The target was the bacterial Immunity protein 70.

Target sequence: MAVGLKVKFNWYQIGESELLYSFFSTIAYNLENNIWGSKFPTIMIDLYQGKVDVDKLQFVEQELQTIRNELSLLPVNKLIWNIDDLSKMPPWGTNISKDIRNLSDYYVTSDGNNLLDVLFKAINKAKELKSYLEISSI

Starting minibinder sequence: DDDEDEEELYEAFREALREFIRAAKSGRDPEAAFENFYGQLKVAGEYSEEFEEVAEAVEEAPNIEQALRILADFSDGDDDGAEEFIRIFAQ

Computed backbone of the complex, before any changes:
């Protein structure tokens, strides 16, 4: 299933839902001591559930800035593909580009962009348009 | 306000098209870059019968070159990005 971010009429491609779930799993496990939403509730609860309302856009942005910084300090082997089954591995295993040095670079959208960059772009558009941000599938 | 929404819808389409052209010129995989633009076209089709018809035609196109020709015909007037993009792929 392919998912993306929607801000009013704008679409921002992500890719497979499993990749996005791994992004959340990695945050929960490594940055929240496996207590989902305890540190980044707007990302891990509101966005994870599919919608960030306008009045929370500044909070989701601040949380994402912290997430980027903390992920940049973690080696790729700290990724969690699925927090519900820690034995699961990404389909490509450990076969990744040498340019991916830490977890802030690891998540790449199906159209080749850094997932964190795409999230910031969508949040900024939502702030510009004074619109909610949502996860949607097509 | 329908006129404002229609203008915003078309602007989202043009912005996505400009991004696709930029990505293709940078040497990125054109099919991967097109995937994002196709997503934008599908979203636009949720709000406009005209975009829905274009999205259906693009989906049924046998290859990306024919999809781009459909988009060029749809992007008449002052939008020269799709025509330039088709010339790039025709090389």

Nothing here was measured: the structures and the effects on binding are all computed predictions.

## Variant 1: Q40T+V43I

Q40T+V43I scored below the starting design, which remained the reference. In the binder's second helix, Q40 had hydrogen-bonded to the backbone of target F9 and W11, while V43 lay against target K6, F9 and W11. The variant could not be placed reliably on the target. Threonine may have been too short to reach that backbone, or isoleucine too bulky, but the two effects were not separated.

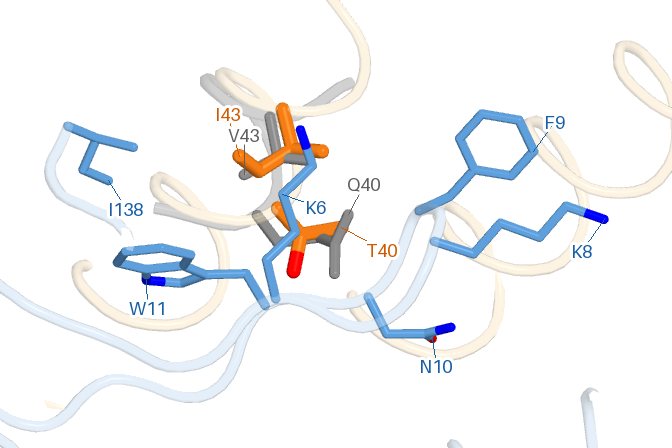
Q40T+V43I near target K6, F9 and W11, with old side chains in gray, new ones in orange and target residues in blue. Dashes in these pictures mark polar contacts in a single prediction; the text follows the consensus of the predictions, so the two can differ.

## Variant 2: R28K+G81L

Predicted affinity was higher with R28K+G81L, and this variant became the reference. The binder's loop residue R28 had hydrogen-bonded to target N113, whereas K28 only grazed target D111 and N113. Position 81, in the fifth helix, had no lasting target contact before or after. These contacts did not explain the gain. Leucine favors a helix more than glycine does and may have steadied the fold, though neither replacement was tested alone.

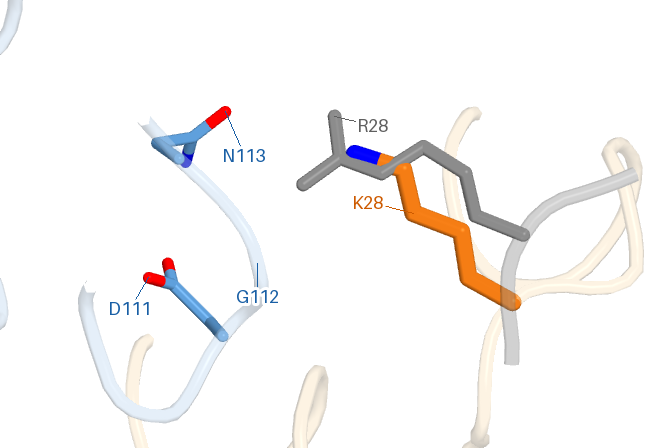
R28K beside target D111, G112 and N113.

## Variant 3: D5M+Q40L

D5M+Q40L was predicted to weaken binding greatly and was dropped. In the reference, D5 in the first helix formed a salt bridge with target K8 and touched target F9. Methionine lacks that charge, and a leucine side chain cannot make the hydrogen bonds of binder Q40. Either loss could explain why no dependable complex emerged.

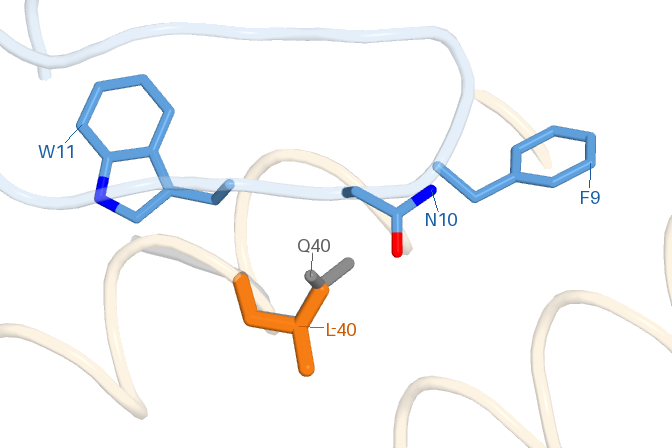
Q40L beside target F9, N10 and W11.

## Variant 4: Q40V

On its own, Q40V scored far below the reference and left the binding mode uncertain. Valine is short, branched and nonpolar, with no amide to offer the backbone of target F9 and W11. That one replacement did so much damage suggested that the glutamine anchored the second helix, and it was retained.

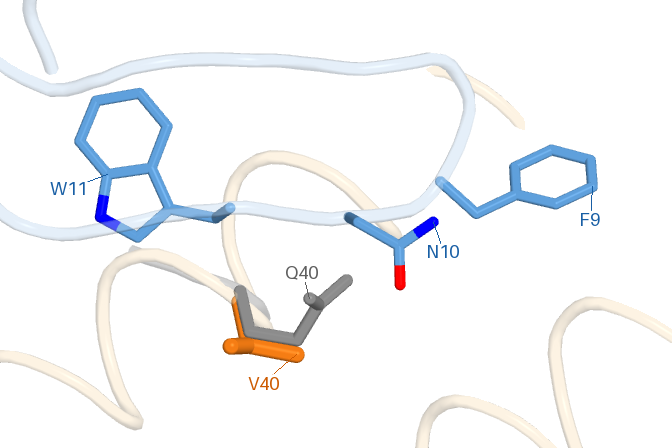
Q40V with target F9, N10 and W11.

## Variant 5: E8P+L9M

The pair E8P+L9M underperformed in silico and was set aside. Both original residues, in the first helix, had rested against target F9, and binder E8 also formed a salt bridge with target K8. No trustworthy arrangement was found for the variant. Proline removes the charge and tends to disrupt helices, making it a plausible cause, although methionine may have contributed.

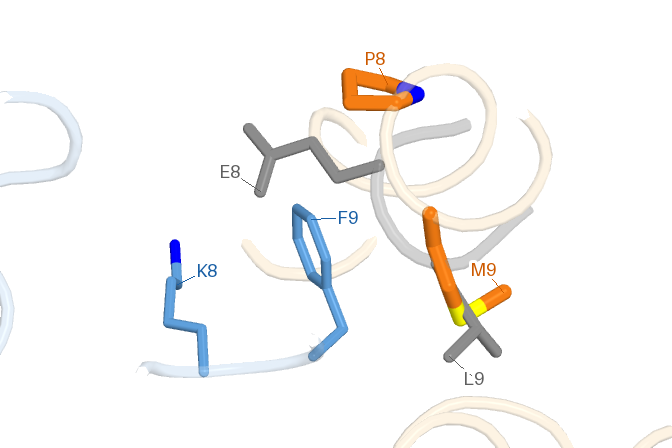
E8P+L9M near target K8 and F9.

## Variant 6: L9Y+V43I

With L9Y+V43I, predicted affinity was much lower, so the reference stood. Binder L9 and V43 had contacted target F9 from different helices, and the variant had no well-defined position on the target. Both replacements added bulk, which may have crowded the phenyl ring. V43I had now appeared in two unfavorable pairs, but never alone.

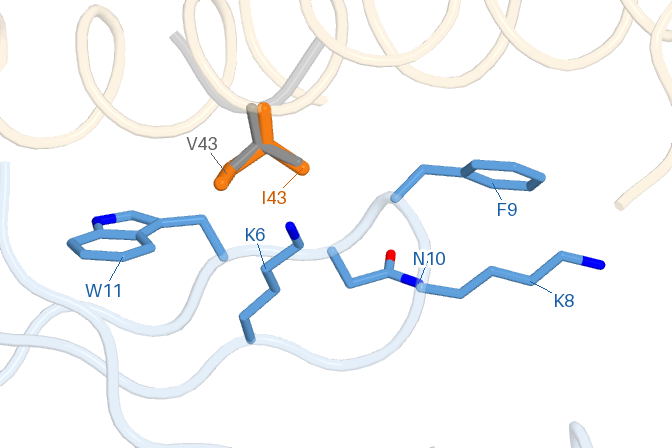
V43I among target K6, F9 and W11.

## Variant 7: A32K+L71V

A32K+L71V outperformed the reference in silico and took its place. In the second helix, K32 brushed target S110 and D111 as lightly as alanine had, while position 71 in the fourth helix made no regular target contact. Elsewhere, binder A12 gained a contact with target N10. A positive charge near the target's acidic D111 may have helped, but so might a subtle repacking around binder V71.

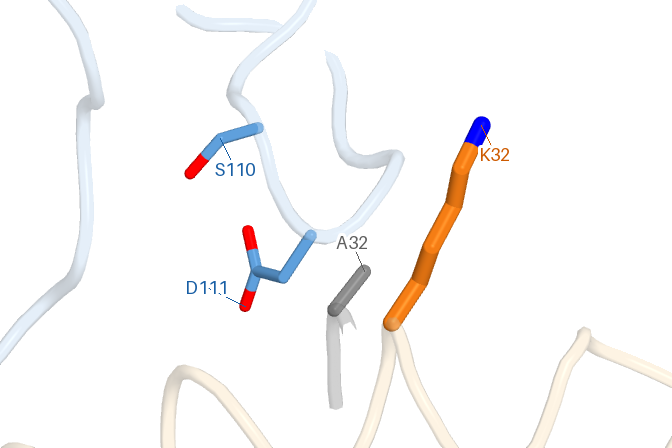
A32K next to target S110 and D111.

## Variant 8: E35I

E35I was predicted to strengthen binding and was carried into the reference. This second-helix position traded a hydrogen bond to target S110 for packing against target Q13. Binder E15 also gained a salt bridge with target K125, and binder K28 a hydrogen bond to the backbone of target G112. A compact nonpolar side chain may have fitted better along the glutamine, letting the binder settle into these other contacts.

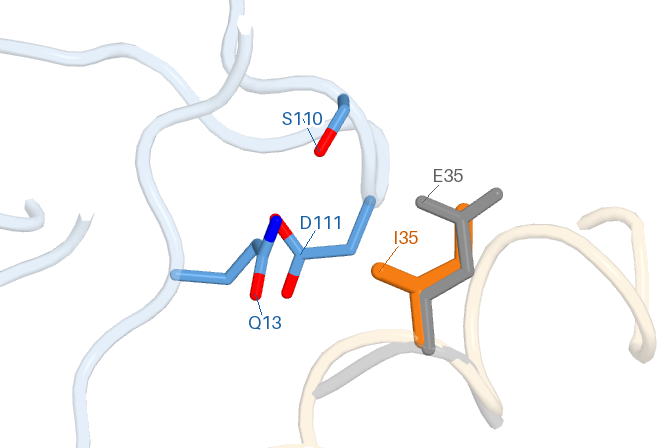
E35I with target Q13, S110 and D111.

## Variant 9: Q40T

Predicted affinity was lower for Q40T alone, which was not kept. Threonine barely reached target F9 and W11, and the hydrogen bonds to their backbone disappeared. Binder A12 also lost its contact with target N10, as did binder K28 its bond to target G112. Polarity alone was apparently insufficient here without glutamine's length and amide group.

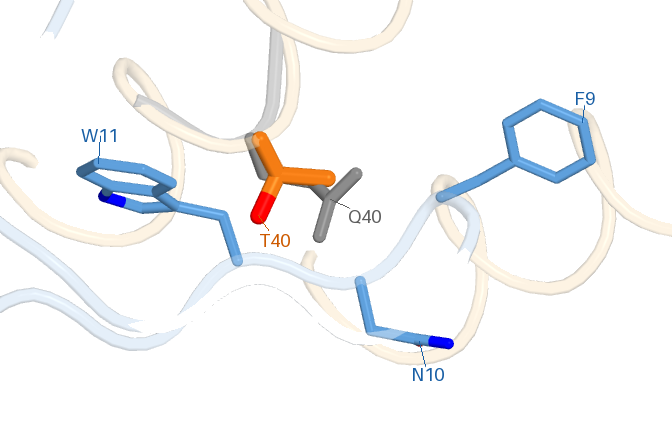
Q40T beside target F9, N10 and W11.

## Variant 10: R14E

R14E scored about level with the reference and was not adopted. Neither side chain at this first-helix position engaged the target consistently, which probably explains why reversing the charge mattered so little. The bond from binder K28 to the backbone of target G112 was lost without evident cost, suggesting that it was dispensable.

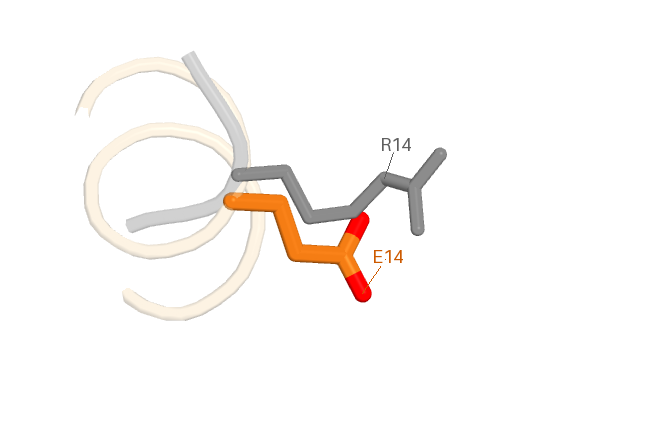
R14E on the binder, with no target residue near enough to be drawn.

## Variant 11: K42Q

K42Q left predicted affinity essentially unchanged, and the reference kept its lysine. Both side chains leaned on target I138 from the second helix. That contact likely relied on the methylene groups they share, with little role for the charge.

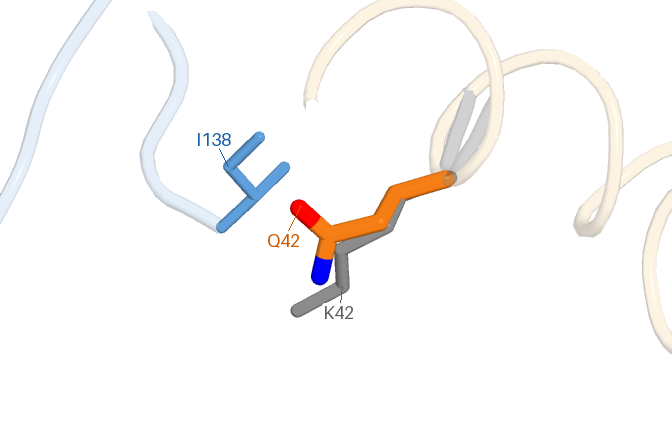
K42Q next to target I138.

## Variant 12: A12K

A12K underperformed severely in silico and was discarded. The first-helix alanine had sat against target F9 and N10, and with lysine there the complex could not be modelled with confidence. A site that suited a methyl group probably had no room for a long, charged side chain, and nearby target K125 may have added repulsion.

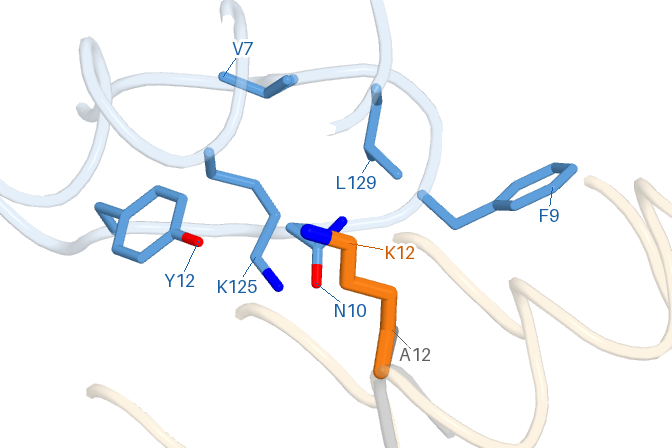
A12K laid onto the reference pose, amid target F9, N10, Y12 and K125.

## Variant 13: L9I+E46R

A large drop in predicted affinity followed L9I+E46R, leaving the reference as it was. Binder L9 had touched target F9, and E46 in the second helix had formed a salt bridge with target K6. The variant's placement was unreliable. Arginine would set one positive charge against another, a likely penalty, though isoleucine's different branching could also have mattered.

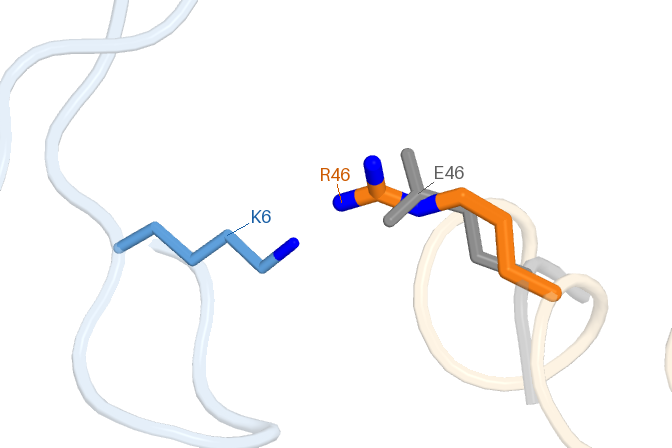
E46R overlaid on the reference pose, beside target K6.

## Variant 14: K42Q+E46R

K42Q+E46R scored far below the reference and was rejected. In place of the reference's contacts with target I138 and K6, there was no convincing bound structure. Since K42Q alone had been neutral, the result pointed to E46R, and to a preference for an acidic partner opposite target K6.

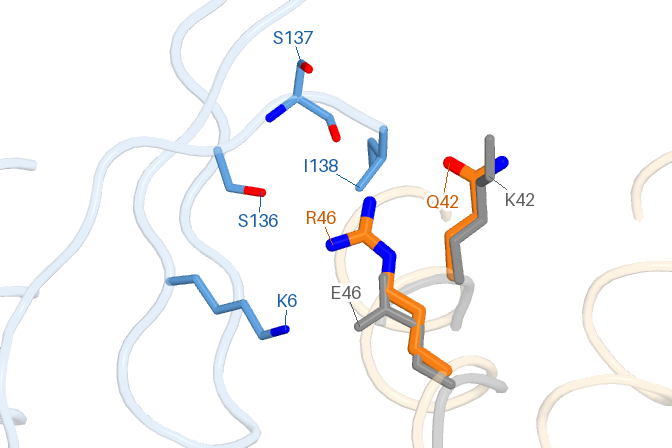
K42Q+E46R laid onto the reference pose, with target K6, S136, S137 and I138.

## Variant 15: K32N

K32N was predicted to weaken binding sharply, so lysine stayed. In the reference, K32 lay against target D111, whereas asparagine hydrogen-bonded to the backbone of target S110. The salt bridges from binder E15 and E19 to target K125 and K121 were lost, along with the bond from binder K28 to target G112. The shorter, neutral side chain may have shifted the binder, gaining a local bond at the expense of distant ones.

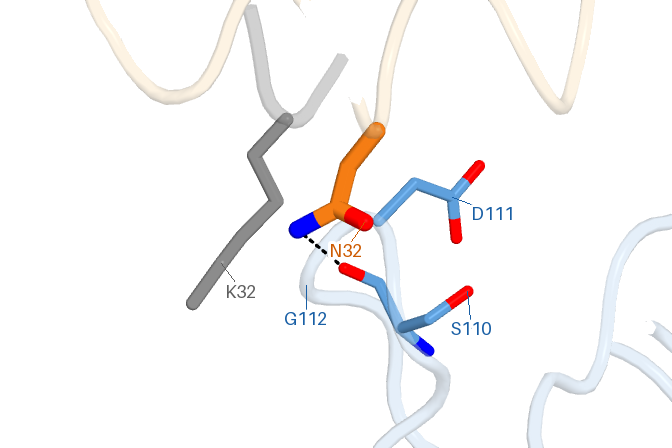
K32N near target S110, D111 and G112.

## Variant 16: L9I+Q40T

L9I+Q40T underperformed the reference in silico and went no further. Binder I9 preserved the contact with target F9, but T40 again lost the backbone hydrogen bonds and only skimmed target F9 and W11. Binder A12 also parted from target N10. The resemblance to Q40T alone suggested that threonine accounted for much of the decline.

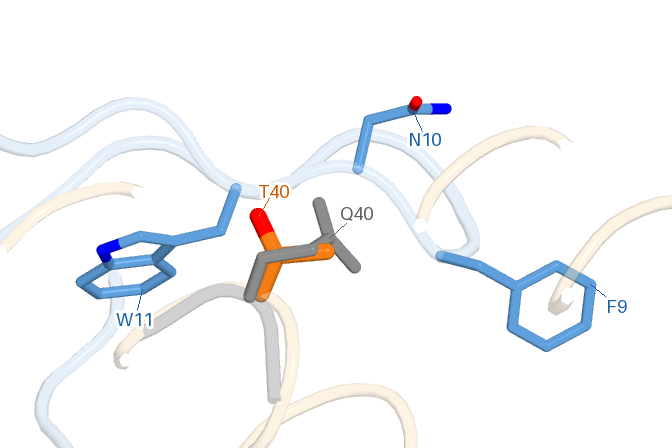
Q40T with target F9, N10 and W11.

## Variant 17: I35Y

Predicted affinity was far lower with I35Y, and isoleucine was retained. Tyrosine still met target Q13 and also reached target S110, but binder K28 lost its bond to target G112 and binder K42 its contact with target I138. Fitting the larger ring may have tilted the second helix away from its other partners.

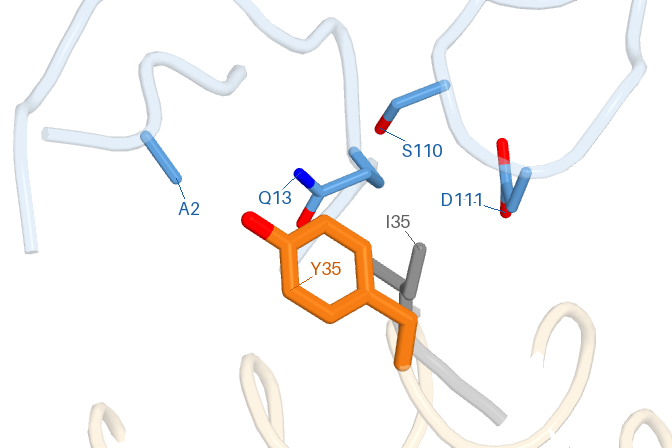
I35Y among target A2, Q13, S110 and D111.

## The resulting design

The best design was variant 8, carrying R28K+A32K+E35I+L71V+G81L. It scored far above the start and had a confidently predicted interface.

Final sequence: DDDEDEEELYEAFREALREFIRAAKSGKDPEKAFINFYGQLKVAGEYSEEFEEVAEAVEEAPNIEQALRIVADFSDGDDDLAEEFIRIFAQ

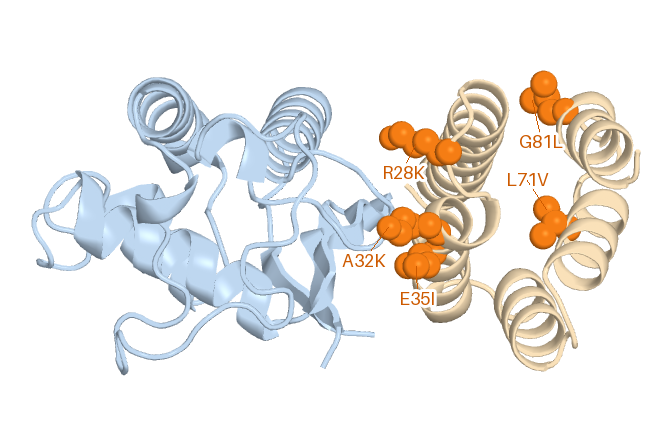
The whole final complex, with the target in pale blue, the binder in pale orange and side chains that differ from the start as orange spheres.

The predictions favored a binder that surrounded target F9 and hydrogen-bonded to the neighboring backbone. Glutamine at binder position 40 supplied those bonds, while a small residue at 12 and the aliphatic L9 and V43 lined the site. On the same helix as Q40, the preferred residues were a compact hydrophobic isoleucine at 35, against target Q13, and lysine at 32, beside target D111. Binder N36 and Y47 hydrogen-bonded to the target's Q13 backbone and K6, respectively, but were never varied.

Acidic binder residues matched the target's lysines: D5 and E8 with K8, E15 with K125, E19 with K121, and E46 with K6, the last pairing having the clearest support. The predictions argued against shorter or nonpolar side chains at 40, lysine at 12, a positive charge at 46, asparagine at 32 and a large ring at 35. Proline at 8 and extra bulk at 9 or 43 also looked unfavorable, though that evidence came only from paired replacements.